# Side-chain choices in a minibinder against a Vibrio DUF4019 protein

The target is a DUF4019 domain-containing protein from Vibrio; the sequence may represent one domain of it. The binding site spans a helical face, several strands and an adjoining loop.

Target sequence: MLNEQTATRLDVQQNDSLQWLKIVDLQHYQQSWEKASDYFQSQISQSDWVDAVSAVRSSIGELVSRDITMSKPVTPLSDAPEGEYNQCQYKSTFSQGEFIETVTLLKENGDWKVVGYFVK

Starting binder, 69 residues: SSSSYPLPFYAQAPGGRAFFFSPKDVRPGESDQETLDRVESKLRRERLPEDEIREIREDVREFLRFMRR

Co-folded model of the target and the binder:
Amino acid sequence: MLNEQTATRLDVQQNDSLQWLKIVDLQHYQQSWEKASDYFQSQISQSDWVDAVSAVRSSIGELVSRDITMSKPVTPLSDAPEGEYNQCQYKSTFSQGEFIETVTLLKENGDWKVVGYFVK
Amino acid sequence: SSSSYPLPFYAQAPGGRAFFFSPKDVRPGESDQETLDRVESKLRRERLPEDEIREIREDVREFLRFMRR
């Protein structure tokens, strides 16, 4: 029972991360910016984000599979807003290779929103 | 394995501590080298291990190259 409750809460955070990644996978890059956190939007313009993420996704190709490998709370080092942060990592296969995707989330006004995305 | 795919909003969490870097963190008039040195100094003040500092520095370097197009 307690493990199921805990897994359900982690599934919600992972679901928010995956829902955002689905927007990116569909190449809806403007929407991915619109759905990101207010903090994310304050740090980068929509046009700069679209240019960068489209270039990365063009380089690595189309998604084949994505498997979560980690989900954990994190603490920011920068002057980022105070709040609850979580980071999800995935082992992902795209047509051009295998990569590690990292999605960082911030809880804004009760909702988990993306504040970072990195592919390595 | 050593390649990073730079995004204009970078977030990494070595040791449970997340480092963020974005276009807003680039100061007018700073060279790429000056920006990298400033980031490295901040990470040393936060006492990150040297291998983590080196990794973040490389990722920020690629970010800065991307911003220049």

The binder's N-terminal loop lies against target W49, V53 and V56. Its first strand meets target F118, its second runs along target T75 to L77, and its helices reach target L77 and K120.

Computation, rather than measurement, supplies every structure here and every verdict on whether binding rises, falls or holds. Each variant mutates the incumbent, the best binder so far, and is compared with it.

## Y5H/F9M

Y5H/F9M comes out ahead in the prediction and becomes the incumbent. Binder H5 only grazes target S59, giving up tyrosine's broad packing and backbone hydrogen bond. However, where F9 hardly reached the target, M9 packs against its F40, Q43 and I44 and forms a backbone hydrogen bond with its Y117. Flexible methionine plausibly outweighs the loss, though neither mutation is isolated.

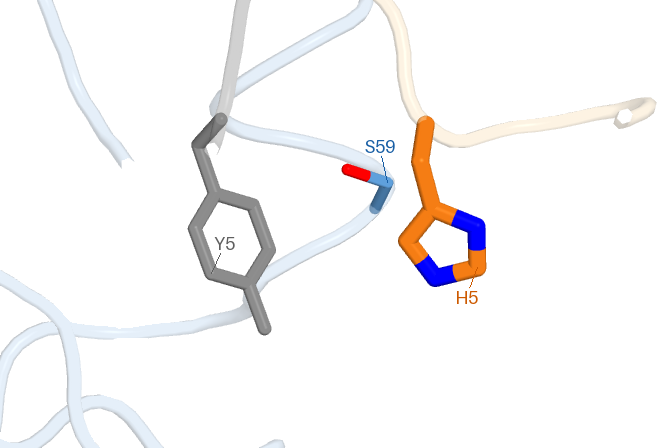
Y5H near target S59, with the old binder overlaid on the new pose: old side chain gray, new orange, target residues blue. Dashes in these pictures mark polar contacts in a single prediction; the text follows the consensus of the predictions, so the two can differ.

## P6D/D59P

Computed binding drops sharply with P6D/D59P. Binder P6 had no lasting contact, while D59 formed a salt bridge with target K120. The variant cannot be placed reliably, so its contacts are unknown. Proline removes that charge and may disrupt the binder's second helix.

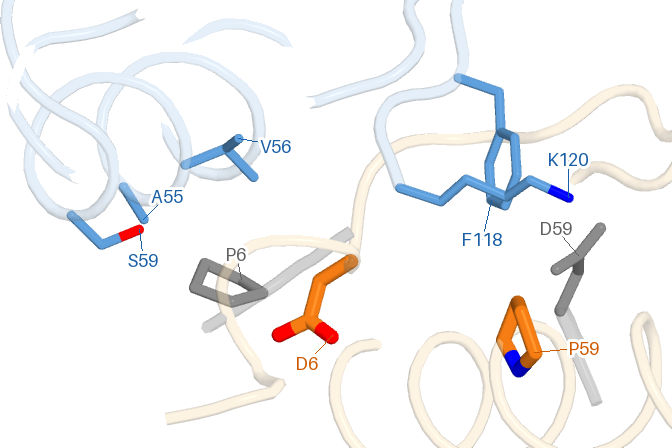
P6D/D59P with target A55, V56, S59, F118 and K120.

## R17A/E55L

R17A/E55L ranks worse. Binder R17 rested against target L77, which alanine merely brushes, and uncharged L55 cannot keep glutamate's salt bridge to target K120. Either loss could matter.

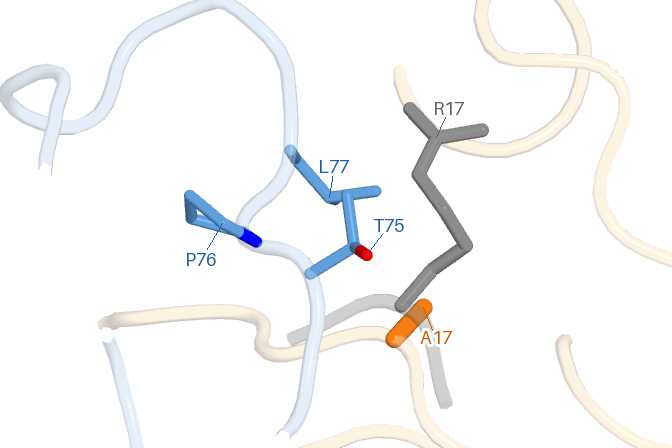
R17A beside target T75, P76 and L77.

## S2N/P6A/A18L

With S2N/P6A/A18L, computed binding goes up, and all three mutations carry forward. Binder L18 keeps alanine's backbone hydrogen bonds to target T75 and L77 while adding packing against V74, Y85 and T104. Filling this largely nonpolar patch is the likeliest benefit, since binder N2 makes no steady contact and A6 only skims target V119. Binder H5 also gains target F99.

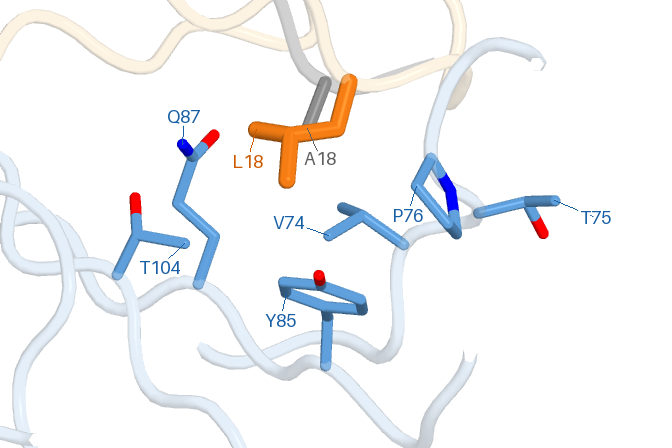
A18L among target V74, Y85 and T104.

## M9V/K42R/E46D

The prediction puts M9V/K42R/E46D behind. The shorter binder V9 retains target F40 and I44 but loses Q43 and W49. Binder R42 loses lysine's salt bridge to target D79, and D46 loses glutamate's hydrogen bond to target S78. Keeping a residue's charge or hydrophobicity does not guarantee keeping its contacts.

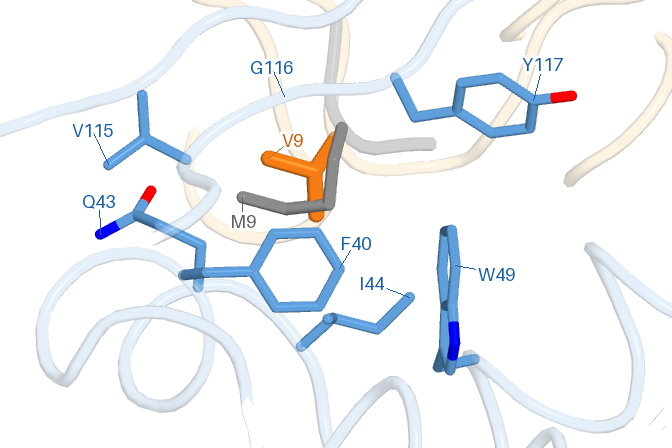
M9V with target F40, Q43, I44 and W49.

## M9F/F20M

M9F/F20M ranks worse. Binder F9 reaches target Y39, F40 and Q43 but loses I44, W49 and the backbone bond to Y117, perhaps because a rigid ring cannot follow methionine's path. Binder M20 keeps target Y39 and trades V115 for A80 and Y85.

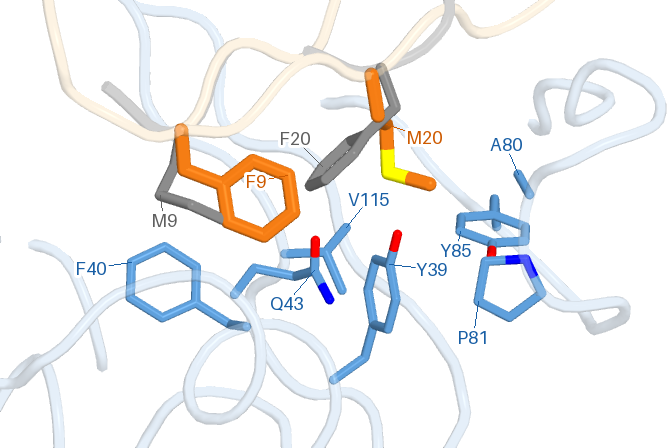
M9F/F20M with target Y39, F40, Q43, A80, Y85 and V115.

## M9F/Q12F

Computed binding goes down for M9F/Q12F. Neither phenylalanine holds a steady contact, so binder M9's packing and backbone bond disappear, as does Q12's contact with target F118. Binder A11 also loses target Q87 and T104, suggesting that the first strand shifts.

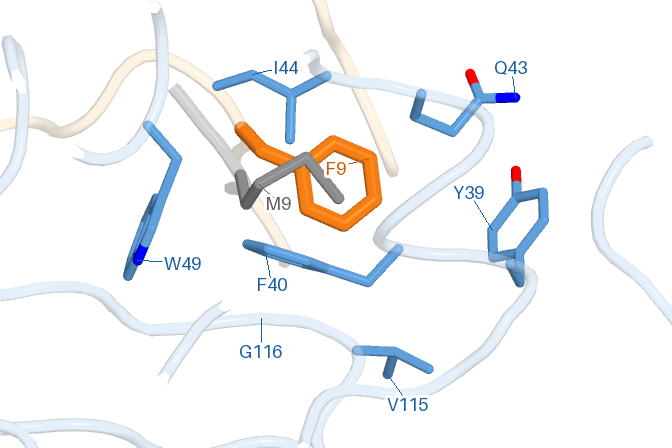
M9F near target F40, I44 and W49.

## Y10F/L18P

Y10F/L18P falls far behind in the prediction. Binder F10 only brushes target F118, where tyrosine packed. Binder P18 gains target P76 but loses Y85, T104 and the backbone bond to T75. Proline has no amide hydrogen to donate, which probably undermines the second strand's pairing with the target.

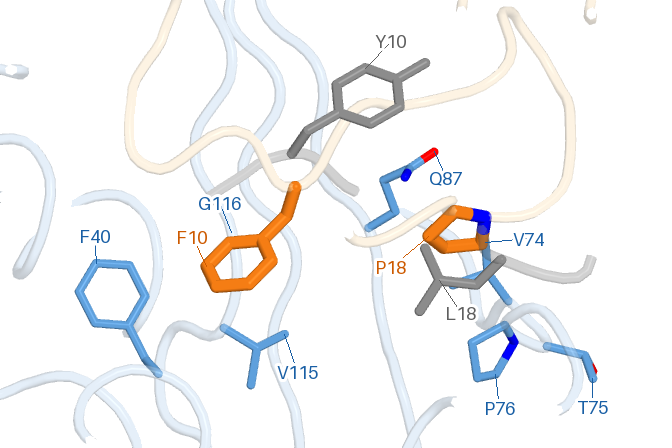
Y10F/L18P with target F40, V74, T75, P76 and V115.

## M9F/A13G

M9F/A13G ranks far worse. Binder F9 picks up target Y39 and V115 but again lacks I44, W49 and the Y117 backbone bond. Binder G13 loses alanine's contact with target V74 and may loosen the loop between the strands, compounding the cost.

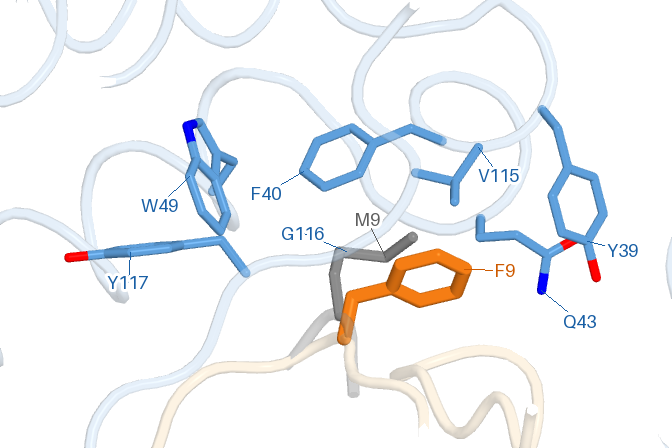
M9F with target Y39, F40, W49, V115 and Y117.

## L7I/R17M

Predicted binding declines with L7I/R17M. Binder L7 packed against target A52, V53, V56, Y117 and F118; I7 keeps only F118. Isoleucine branches nearer the backbone, so shape seems to matter as well as hydrophobicity. Binder M17 retains target L77 and adds T75, making position 7 the stronger suspect.

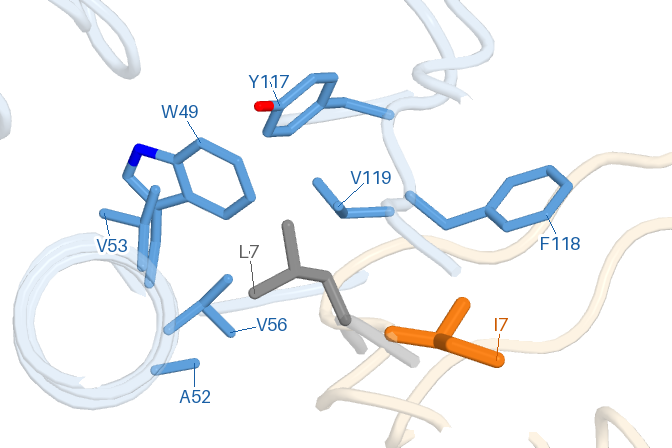
L7I with target A52, V53, V56, Y117 and F118.

## L7P/D59E

L7P/D59E brings a large fall in computed binding. Binder E59 preserves the salt bridge to target K120, but P7 keeps only F118 of leucine's partners. Binder H5, M9 and Y10 lose interactions too, consistent with proline distorting the surrounding backbone.

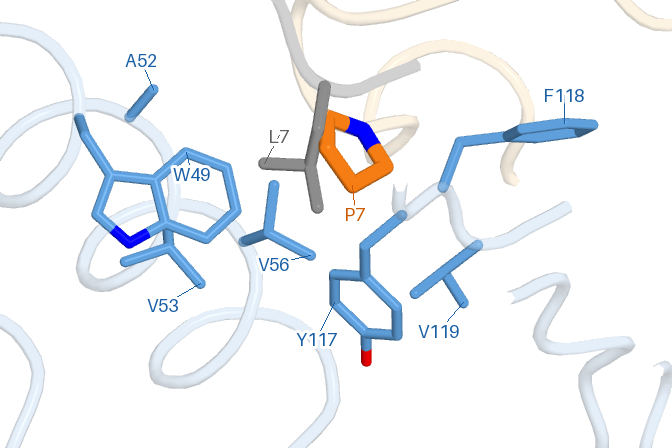
L7P with target V53, V56, Y117 and F118.

## Y10M/F19Y

Y10M/F19Y comes out behind in the prediction. Binder Y19 packs against target L77 as phenylalanine did, whereas M10 scarcely meets target F118. Losing an aromatic partner for that ring is a reasonable explanation.

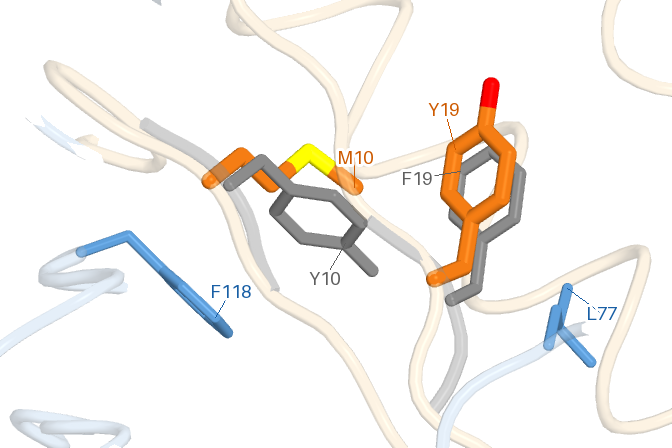
Y10M/F19Y with target L77 and F118.

## L7N/D59M

The ranking is much worse for L7N/D59M. Polar binder N7 retains only target Y117 from leucine's hydrophobic patch. Binder M59 exchanges the salt bridge with target K120 for packing on F118, and M9 loses its backbone bond. Both nonpolar fit and charge pairing appear to suffer.

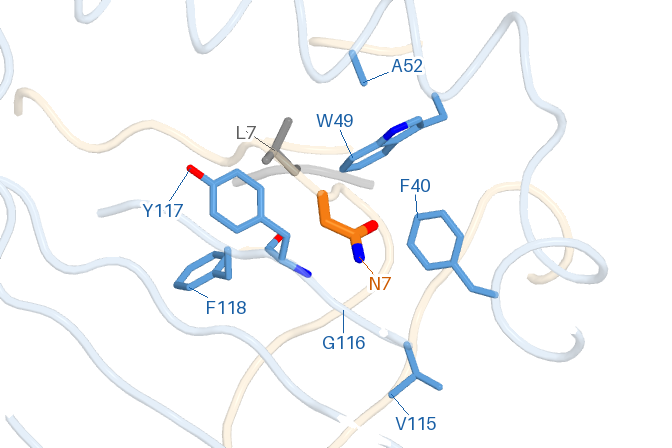
L7N near target W49, A52, Y117 and F118.

## F20M

F20M alone ranks better and becomes the incumbent. Binder M20 keeps target Y39 and V115 and adds Y85, presumably by bending where a ring cannot. Binder Q12 also gains packing against target T102. Since M9F/F20M lost from the same parent, this points to M9F as that pair's liability.

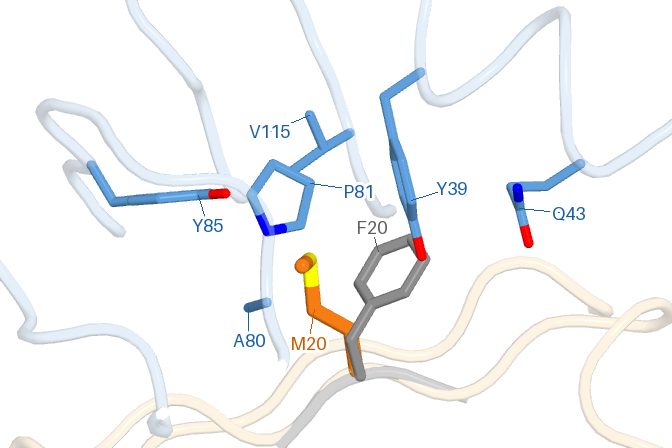
F20M among target Y39, Y85 and V115.

## H5L/E50D

Computed binding rises with H5L/E50D, and both mutations are kept. Binder L5 adds target I60 to histidine's F99 and V119 contacts, all nonpolar partners suited to leucine. Binder F66 gains target V56, while L7 loses W49. Position 50 makes no steady contact either way, so L5 is the likelier contributor.

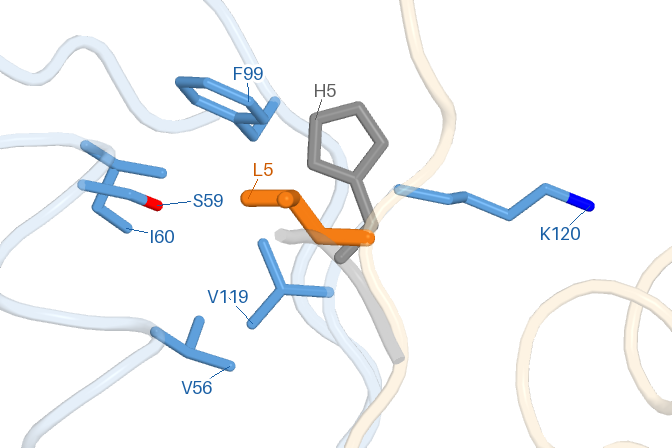
H5L beside target I60, F99 and V119.

## L18A/E46H

L18A/E46H lands far behind in the prediction. Binder A18 keeps both backbone bonds but gives up packing against target V74, Y85 and T104, while A11 and Q12 lose hydrogen bonds. Binder H46 still contacts target L77 and hydrogen-bonds to S78. This suggests that backbone pairing cannot substitute for leucine's bulk.

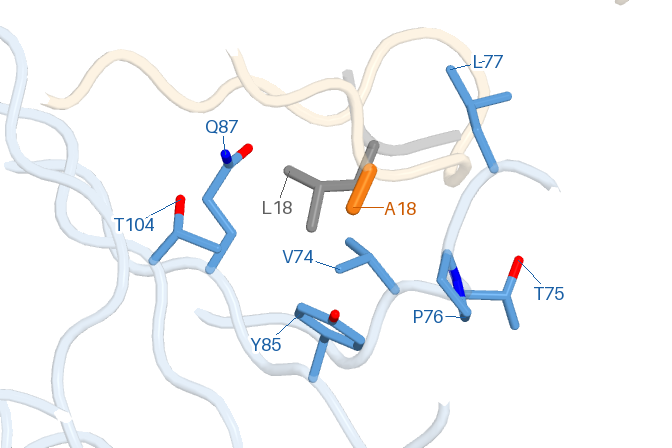
L18A with target V74, T75, L77, Y85 and T104.

## R17Q/L18M

R17Q/L18M ranks worse. Binder Q17 retains target L77, and M18 keeps the backbone bonds but swaps target T104 for P76. Binder M9 loses target Y39, and Q12 loses target T102. Methionine's flexibility, apparently useful elsewhere, may fit this patch less well than leucine's branched tip.

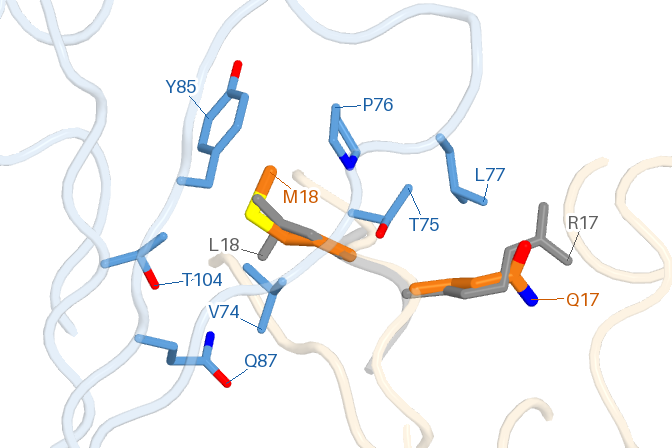
R17Q/L18M with target V74, P76, L77, Y85 and T104.

## The overall best design

The best design carries S2N/Y5L/P6A/F9M/A18L/F20M/E50D. It ranks far better than the start, and its interface is predicted with confidence.

Final sequence: SNSSLALPMYAQAPGGRLFMFSPKDVRPGESDQETLDRVESKLRRERLPDDEIREIREDVREFLRFMRR

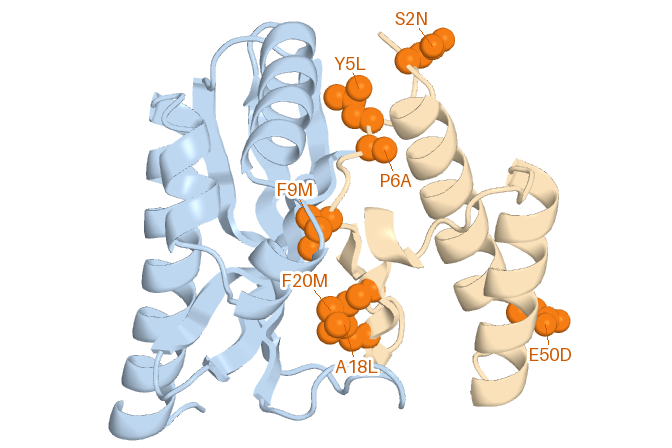
The final complex, target pale blue and binder pale orange, with side chains that differ from the start as orange spheres.

## What this target wants

The predictions favor hydrophobic side chains shaped to each patch. Binder L5 meets target I60, F99 and V119; L7 meets V53, V56 and Y117; and L18 meets V74, Y85 and T104. Flexible methionine is favored at binder position 9, against target F40, I44 and W49, and at 20, against target Y39, Y85 and V115. Only the latter preference is tested by a single mutation.

Around this core, the favored binder keeps Y10 against target F118, A13 against V74, and backbone hydrogen bonds from positions 9 and 18 to target Y117, T75 and L77. Binder E55 and D59 pair with target K120, K42 with target D79, and E46 with target S78.

With the caution that these mutations came in combinations, the predictions argue against proline at binder positions 7, 18 and 59, isoleucine or asparagine at 7, phenylalanine or valine at 9, alanine or methionine at 18, and removing the acids that face target K120.